# Side-chain changes in a minibinder against an S9 family peptidase

An arginine on a helix of the target, an S9 family peptidase from Bacillota, meets a helix, a strand and a loop of a 75-residue minibinder all at once. Nearby, the binder's first strand pairs with a target strand through backbone hydrogen bonds.

Target sequence: MSQYAVSTPKKYTFTAKDGFTLTGWVMKPVGYEPGKKYPAILNIHGGPRTVFGSVFHHEMQVWASAGYFVFYTNPRGSDGFGTEFGDINGKYGTVDYENLMDFTDFVLDQEPDIDRERVGVTGGSYGGFMTNWIIGHTDRFKAAASQRSIANWISFEYMSDIGHTFTKDNQAVFACEDVDKLWFHSPIKYIANCKTPTLFVHSDADYRCNVAEGMQMFAALKILGVESRMCVIKGENHELSRSGRPRNRIVRMREILSWMDQHLKPETEKEEQ

Starting binder: SDDDDNVVEVQIFEVKGGEFSYTDPFIYEFDDDKDEPFDRLIDVIIRIYDNPDDDDLQELLSREYDRALERYRNQ

Folding the sequences together gives this model.
Amino acid sequence: MSQYAVSTPKKYTFTAKDGFTLTGWVMKPVGYEPGKKYPAILNIHGGPRTVFGSVFHHEMQVWASAGYFVFYTNPRGSDGFGTEFGDINGKYGTVDYENLMDFTDFVLDQEPDIDRERVGVTGGSYGGFMTNWIIGHTDRFKAAASQRSIANWISFEYMSDIGHTFTKDNQAVFACEDVDKLWFHSPIKYIANCKTPTLFVHSDADYRCNVAEGMQMFAALKILGVESRMCVIKGENHELSRSGRPRNRIVRMREILSWMDQHLKPETEKEEQ
Amino acid sequence: SDDDDNVVEVQIFEVKGGEFSYTDPFIYEFDDDKDEPFDRLIDVIIRIYDNPDDDDLQELLSREYDRALERYRNQ
């Protein structure tokens, strides 16, 4: 019988503190041994008006194969759960953030073999925005990988190929109407709180989330002296992980895995190389 | 050239131990000893994503998972 060494996602539903029911999944590390402690990665989808399901996710299988628990959910703002659930216009970094923190609490309670001191976070596009937001609001994650992200809704409006509609349709205002609201929801406003070692991965031909968004975040961490790395991949657009050239997509996945290994795995395991 | 289409050019910026450093753009080099087990696995996974009905890729996936796990555990 031909068997792939894969981690099968276990589906959960739970009620968040805001009363909404969330769907999430946990993937155990490949070769999981009950009673051993393992690192974990929270993966945050883009959009936000997209959705995770039960389909095969190859990059998360790579992390599970590398010895990580992987967990992911559809927070408020995700598609497919009705209008109230999906409409977070003007609420980015509020209800969606709290849903992700509630889900993290839930997963840590359900999976006692996750080492709470070795949990990382990653996401791209909207998930990169949320990764940037998270590192400015909590120290609970010990490594972060922010991909093709957003730092600043004001610069996003003026530089993105969708900026002329997106901030109004998703942040409730244009900058000319209420710049303080855009600033309030910008991850970079809160970055002085960041202590999390963070990787930024970004393509220099990304016209959706301009590479300058990632550069703003890296510059902020440079100023603060926080351990950080920025990998600029030349010649790719926003769709790097989905339609980019194969080796560019591999570089992104390897940078993320290497960063998580460096910060979430004991030095003894690294020295056995 | 066709070979140049498959190279990866990157630029790296780092803060480590409070010190800033950076590179000029360079060709990303794969480390055959450390990175190759996952390189081949990742490449096969991406090709399966792009060609979901290709049975030869499914067989290759099984072999590359086993190879990558064995090499990872033995490094």
């Amino acid at each position: 019988m031909s068997q792939y060494a894969v981690s099968t996602p276990k589906k959960y539903t739970f009620t968040a503190k805001d009363g909404f029911t969330l769907t999430g999944w946990v993937m155990k590390p490949v070769g999981y041994e009950p009673g051993k402690k393992y690192p974990a990665i929270l993966n945050i989808h883009g959009g936000p008006r997209t959705v995770f399901g039960s389909v095969f996710h190859h990059e998360m299988q790579v992390w599970a194969s590398a010895g990580y628990f992987v967990f992911y959910t559809n927070p408020r703002g995700s598609d497919g759960f009705g209008t109230e659930f999906g409409d977070i216009n003007g609420k980015y970094g509020t209800v969606d953030y709290e849903n992700l923190m509630d889900f993290t609490d839930f997963v840590l309670d359900q999976e006692p073999d996750i080492d709470r001191e070795r949990v990382g976070v990653t996401g791209g596009s909207y998930g990169g925005f949320m990764t940037n937001w998270i590192i400015g609001h909590t120290d609970r994650f010990k490594a972060a990988a922010s991909q093709r992200s957003i730092a600043n809704w004001i610069s996003f409006e003026y530089m993105s190929d969708i900026g002329h509609t997106f901030t109004k349709d998703n942040q409730a205002v244009f900058a000319c109407e209420d710049v303080d609201k855009l600033w309030f929801h910008s991850p970079i406003k809160y970055i002085a709180n960041c202590k999390t070692p963070t990787l930024f991965v970004h393509s220099d031909a990304d016209y959706r989330c301009n590479v300058a968004e990632g550069m703003q975040m890296f510059a902020a961490l440079k100023i603060l002296g926080v351990e950080s790395r920025m990998c600029v991949i030349k010649g790719e657009n926003h769709e790097l992980s989905r339609s980019g050239r194969p080796r560019n997509r591999i570089v992104r996945m390897r940078e993320i895995l290497s960063w998580m290994d460096q910060h979430l795995k004991p030095e003894t395991e690294k020295e056995e190389q | 050239s066709d070979d140049d289409d498959n190279v990866v050019e990157v630029q790296i910026f780092e803060v480590k131990g409070g010190e800033f450093s950076y590179t000029d753009p360079f060709i990303y080099e794969f480390d055959d000893d450390k990175d190759e087990p996952f390189d081949r696995l990742i490449d096969v996974i991406i090709r399966i994503y792009d060609n979901p009905d290709d049975d030869d890729l499914q067989e290759l996936l099984s072999r590359e998972y086993d190879r990558a796990l064995e090499r990872y555990r033995n490094q």

All structures and outcomes here are computed predictions that no experiment has checked. Each step is compared with the working design, the best variant so far.

## Ile28 and Trp62

Isoleucine in place of Tyr28, with tryptophan in place of Ser62, is predicted to boost binding. On the binder's third strand, either residue at 28 rests against target Val251. On its third helix, Ser62 has no lasting contact, whereas the broad indole ring reaches target Met1, Tyr4, Val6 and Phe56. Covering this nonpolar patch probably helps, though this step cannot separate the changes. Both are kept.

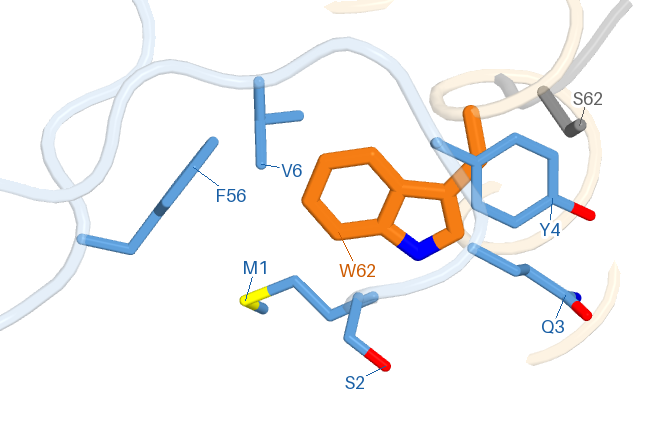
Tryptophan (orange) in place of Ser62 (gray), with target residues including Met1, Tyr4, Val6 and Phe56 (blue). These views use one predicted model apiece and draw its polar contacts as dashes; the text counts only contacts that most of the models share.

## Trp13 and Arg75

Tryptophan in place of Phe13 and arginine in place of Gln75 leave predicted binding about the same. On the first strand, Trp13 retains the contacts with target Phe218, Met230 and Val232 and adds Met215. The binder's last residue gains a salt bridge to target Asp261. The additions bring no clear benefit, and neither change is kept.

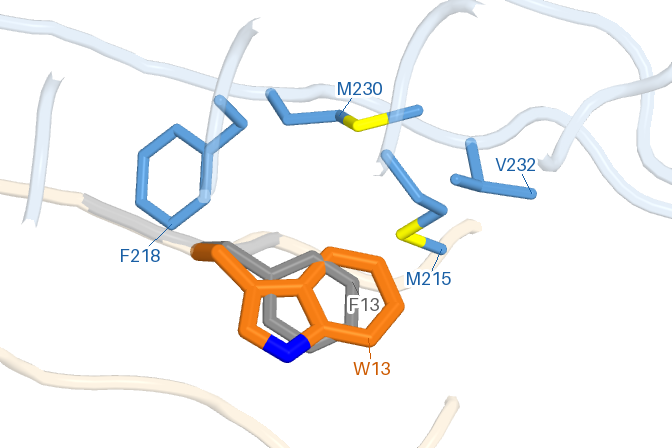
Tryptophan in place of Phe13, beside target Met215, Phe218, Met230 and Val232.

## Leu30 and Lys46

With leucine in place of Phe30 and lysine in place of Ile46, the design is expected to be a weaker binder. The loop residue Phe30 spans target Arg247, Ile250 and Val251, while leucine reaches only Arg247. On the second helix, Lys46 keeps target Pro246 but loses Arg249. Reduced packing or a positive charge near arginines could be responsible. Both are dropped.

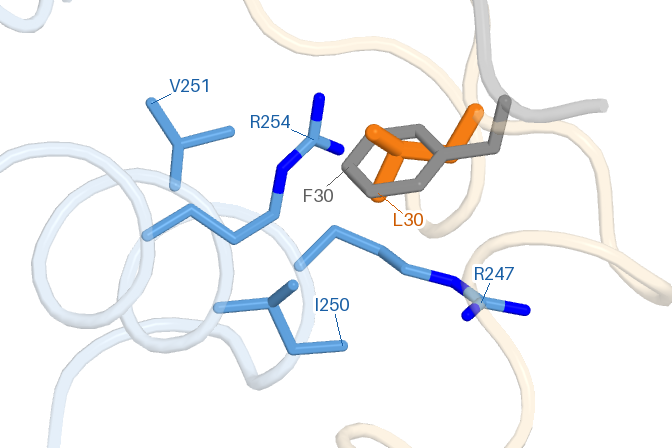
Leucine in place of Phe30, near target Arg247, Ile250, Val251 and Arg254.

## Lys7 and Met35

Lysine in place of Val7 and methionine in place of Asp35 are expected to make a stronger binder. Both new side chains, on the first strand and in a loop respectively, only graze the target, so their own contacts explain little. The effect may be indirect: binder Asp4 gains a backbone hydrogen bond to target Arg245, and binder Asp43 a salt bridge to target Arg247. Both changes join the working design.

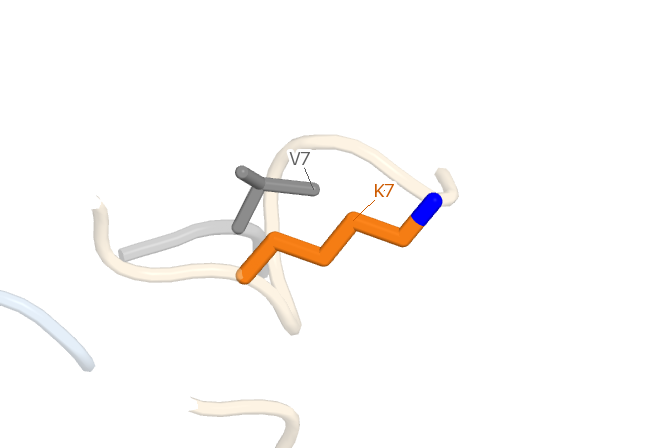
Lysine in place of Val7, with no target residue close enough to draw.

## Asp14 and Pro42

Aspartate in place of Glu14, with proline in place of Ile42, is predicted to diminish binding sharply. The shorter acid on the first strand keeps its salt bridge to target Arg229 but no longer lies against it. Ile42 touches target Ile250 and Met253, while proline holds neither and, lacking a backbone amide hydrogen, may distort the second helix. The pair is discarded.

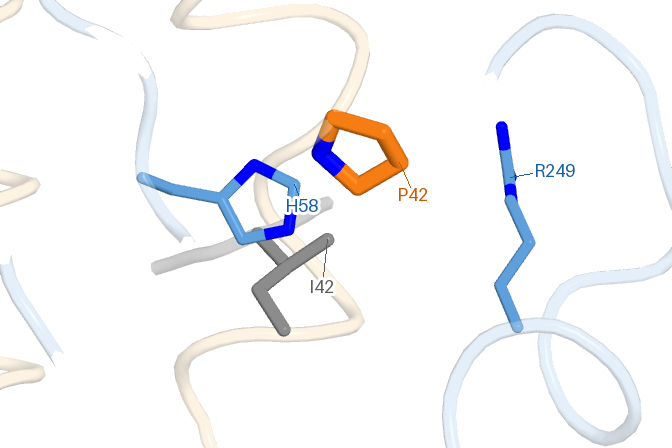
Proline in place of Ile42, with the old binder overlaid on the new pose, near target His58 and Arg249.

## Leu20 and Leu45

Predicted binding holds steady with leucine in place of both Phe20 and Ile45. On the second strand, Leu20 still meets target Phe218 and Lys222. On the second helix, Leu45 keeps target His58 but loses Val62. Both sites seem to tolerate another hydrophobic residue, but the working design stays as it is.

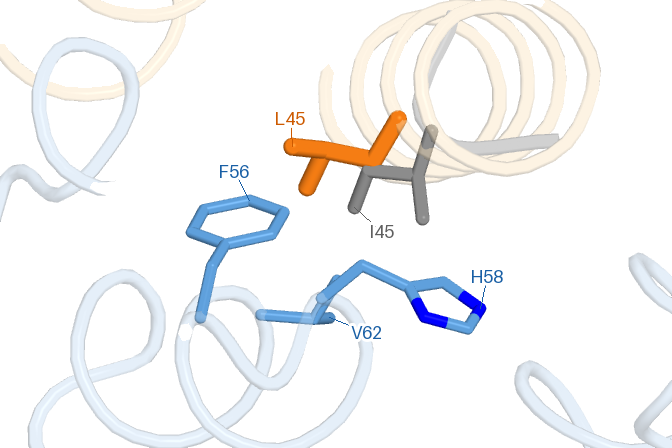
Leucine in place of Ile45, beside target Phe56, His58 and Val62.

## Arg72 and Arg75

Arginine in place of both Tyr72 and Gln75 makes little difference to predicted binding. On the third helix, position 72 trades packing against target Ala66 for a hydrogen bond to the backbone of target Ser65. Arg75 finds no lasting partner this time, suggesting that its earlier salt bridge is fragile. Neither is retained.

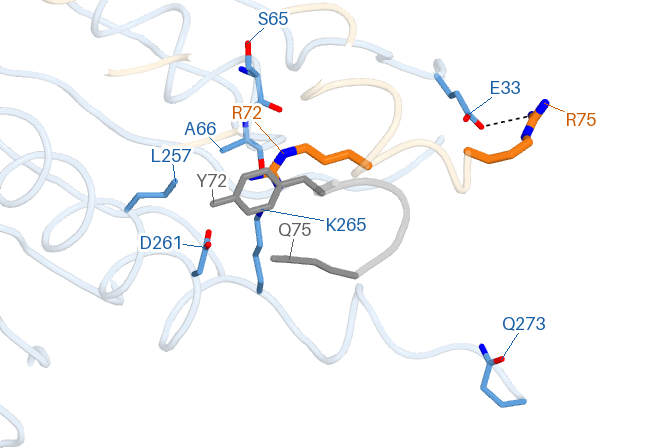
Arginine in place of Tyr72 and Gln75, with target residues including Ser65, Ala66 and Asp261.

## Val49 and Trp65

With valine in place of Tyr49 and tryptophan in place of Tyr65, the design is expected to bind about equally well. Val49, on the second helix, gives up contact with target Arg242. Trp65, on the third, settles against target Val6, Gln61, Val62 and Ser65, hydrogen bonding to the last, where tyrosine only brushes the surface. Loss and gain may cancel, and both changes are set aside.

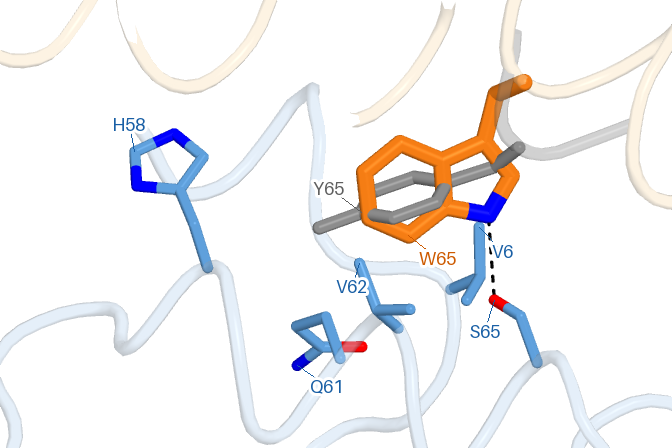
Tryptophan in place of Tyr65, among target Val6, His58, Gln61, Val62 and Ser65.

## Ser5 and Pro43

Serine in place of Asp5 and proline in place of Asp43 are expected to give a much weaker binder. Position 5, on the first helix, hardly meets the target either way. Pro43 still touches target Ile250 but forfeits the salt bridge to Arg247, and binder Asp32 and Asp50 lose their bridges too. Proline plausibly disturbs the second helix as well as removing a useful charge. Neither change stays.

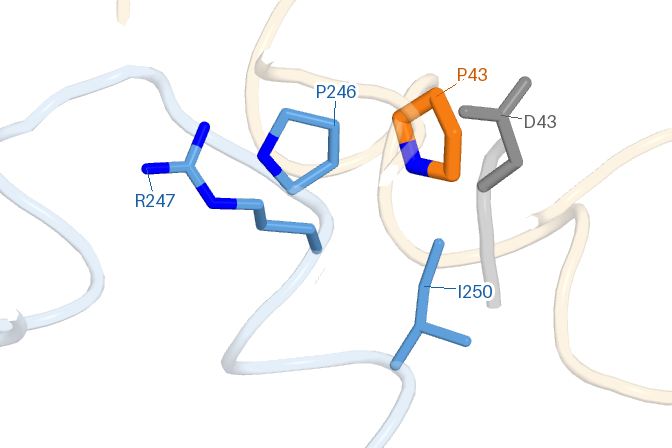
Proline in place of Asp43, beside target Pro246, Arg247 and Ile250.

## Leu38

Leucine in place of Phe38 is predicted to boost binding greatly. Phenylalanine contacts target Val62, Arg254 and Leu257, and leucine only Leu257. However, its neighbors on the second helix gain: binder Asp39 and Ile42 now lie against target Arg254, and binder Ile46 against target Met253. The smaller side chain may let the whole helix sit closer. Leu38 enters the working design.

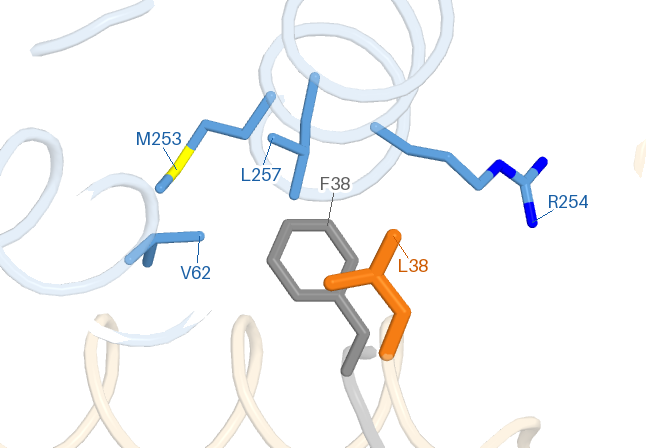
Leucine in place of Phe38, near target Val62, Met253, Arg254 and Leu257.

## Ala62

Alanine in place of Trp62 is predicted to diminish binding. Of target Met1, Tyr4, Val6 and Phe56, the methyl group reaches only Tyr4. This lone change supports the idea that covering the patch with a large ring matters, and Trp62 remains.

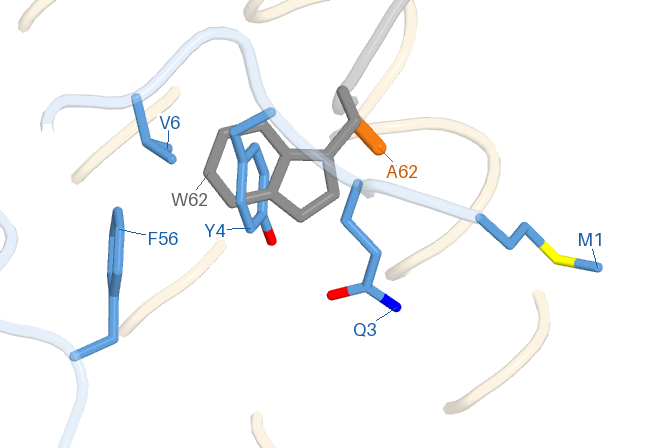
Alanine in place of Trp62, facing target Met1, Tyr4, Val6 and Phe56.

## Phe39

With phenylalanine in place of Asp39, the design is expected to be a weaker binder. The ring keeps the second helix's contacts with target Ile250 and Arg254 and adds Val251, but cannot form aspartate's salt bridge to Arg254. The charge pair appears to be worth more than the extra packing, so Asp39 stays.

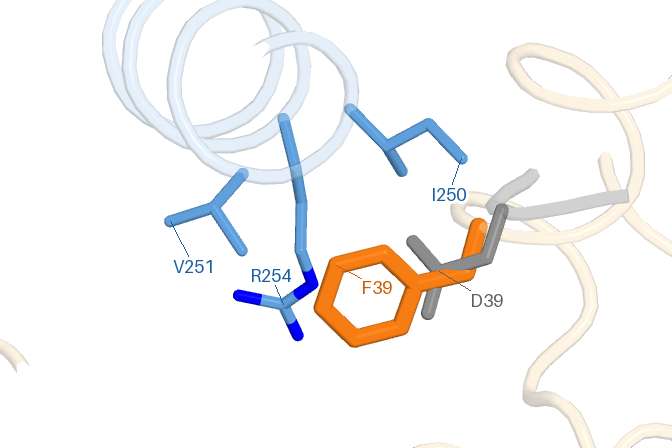
Phenylalanine in place of Asp39, beside target Ile250, Val251 and Arg254.

## Ile30 and Tyr39

Isoleucine in place of Phe30, with tyrosine in place of Asp39, is predicted to diminish binding severely. Ile30 makes a backbone hydrogen bond to target Arg247 but, like leucine earlier, misses Ile250 and Val251. Tyr39, like phenylalanine, sacrifices the bridge to target Arg254. The two losses may compound, and both changes are rejected.

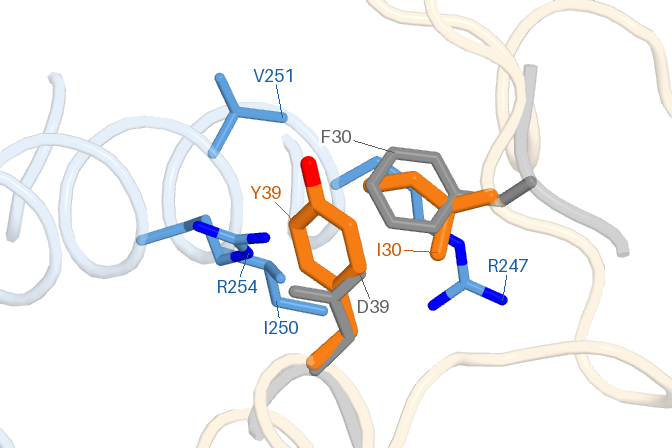
Isoleucine in place of Phe30 and tyrosine in place of Asp39, near target Arg247, Ile250, Val251 and Arg254.

## Leu8

Leucine in place of Val8 is expected to yield a weaker binder. This first-strand position keeps target Asn248 and Val251 and exchanges Arg247 for Ile233. Farther off, binder Ile46 loses target Ile250, and binder Trp62 loses target Phe56. Compact, beta-branched valine suits a strand, and the longer leucine may nudge the binder out of position. Val8 is retained.

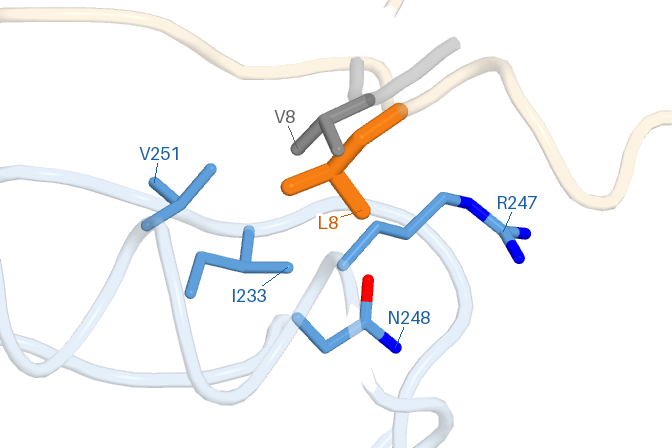
Leucine in place of Val8, among target Ile233, Arg247, Asn248 and Val251.

## Trp50

Tryptophan in place of Asp50 is predicted to diminish binding. On the second helix, a salt bridge to target Arg249 gives way to packing against Pro246 and Arg249. Again, a ring seems a poor substitute for an acid facing an arginine. Asp50 stays.

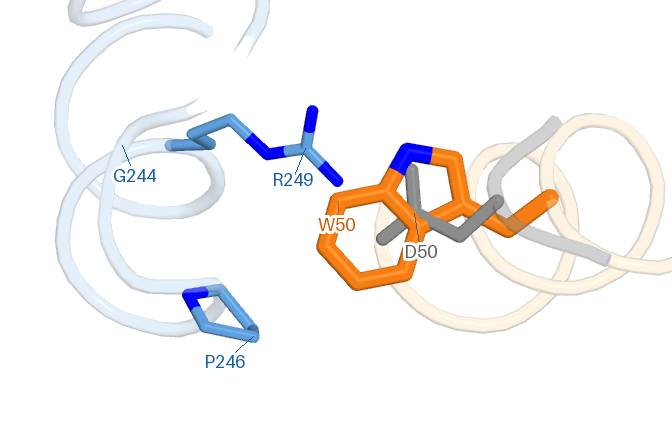
Tryptophan in place of Asp50, near target Gly244, Pro246 and Arg249.

## Leu8 and Met62

With leucine in place of Val8 and methionine in place of Trp62, the design is expected to be a far weaker binder. Leu8 keeps valine's partners this time, although binder Ile28 slips off target Val251. Met62 holds target Tyr4 and Val6 but misses Met1 and Phe56. Given the earlier single changes at these positions, both probably contribute. Neither is adopted.

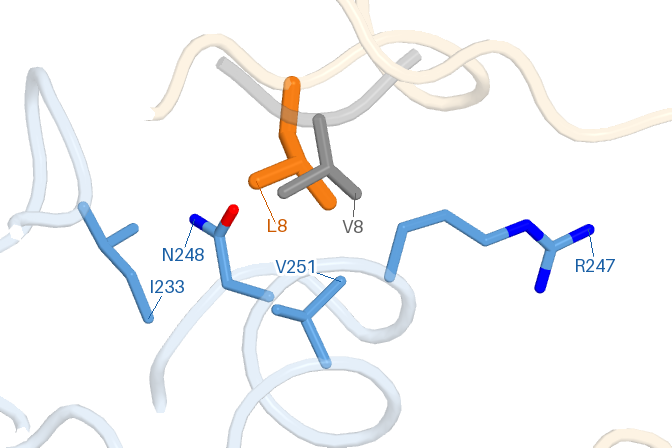
Leucine in place of Val8, beside target Ile233, Arg247, Asn248 and Val251.

## Asp25 and Phe39

Aspartate in place of Pro25 and phenylalanine in place of Asp39 are together predicted to diminish binding. In a binder loop, Asp25 turns packing against target Lys234 into a salt bridge, while Phe39 again removes the bridge to target Arg254. The new charge pair apparently fails to make up for the old one, and both changes are dropped.

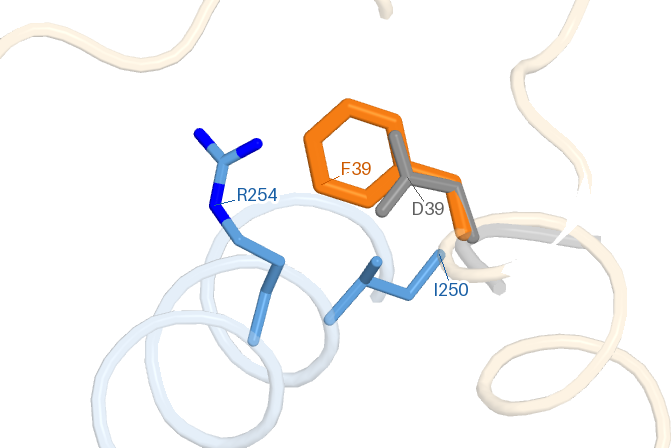
Phenylalanine in place of Asp39, next to target Ile250 and Arg254.

## The design with Lys7, Ile28, Met35, Leu38 and Trp62

The best design in the series carries these five changes. It is expected to be a much stronger binder than the start, and its interface is modelled with confidence.

Final binder: SDDDDNKVEVQIFEVKGGEFSYTDPFIIEFDDDKMEPLDRLIDVIIRIYDNPDDDDLQELLWREYDRALERYRNQ

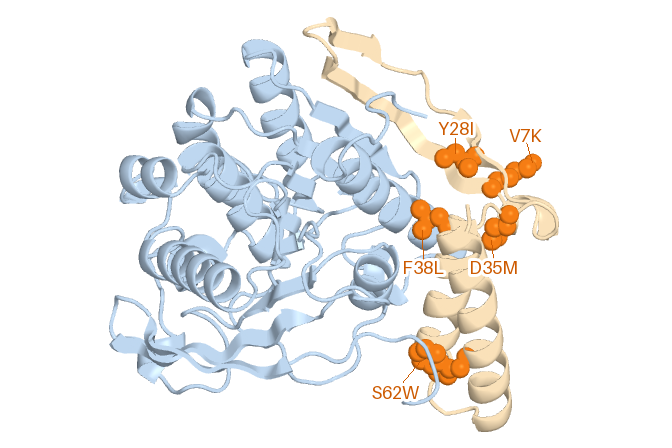
The whole final complex, with the target pale blue, the binder pale orange and side chains that differ from the start as orange spheres.

## What this target wants from a binder

The predictions favor a binder strand paired with the target's Ser228 to Lys234 segment, with compact valine at binder position 8. Hydrophobic residues at 13, 15 and 20 cover target Phe218, with some apparent latitude at 13 and 20.

Along the target's arginine-rich helix, they favor acids around a nonpolar center. Binder Asp39, Asp43 and Asp50 pair with target Arg254, Arg247 and Arg249 respectively, while binder Phe30, Ile42 and Ile46 gather around target Ile250. The preferred size depends on the site: leucine does much better than phenylalanine at binder position 38, whereas tryptophan at 62 best covers the patch around target Tyr4 and Phe56. Binder Lys7, Ile28 and Met35 arrive only in paired changes, so their individual worth is uncertain.

The predictions argue against proline in the second helix, aromatic rings replacing the acids at 39 and 50, and smaller side chains at 30 and 62.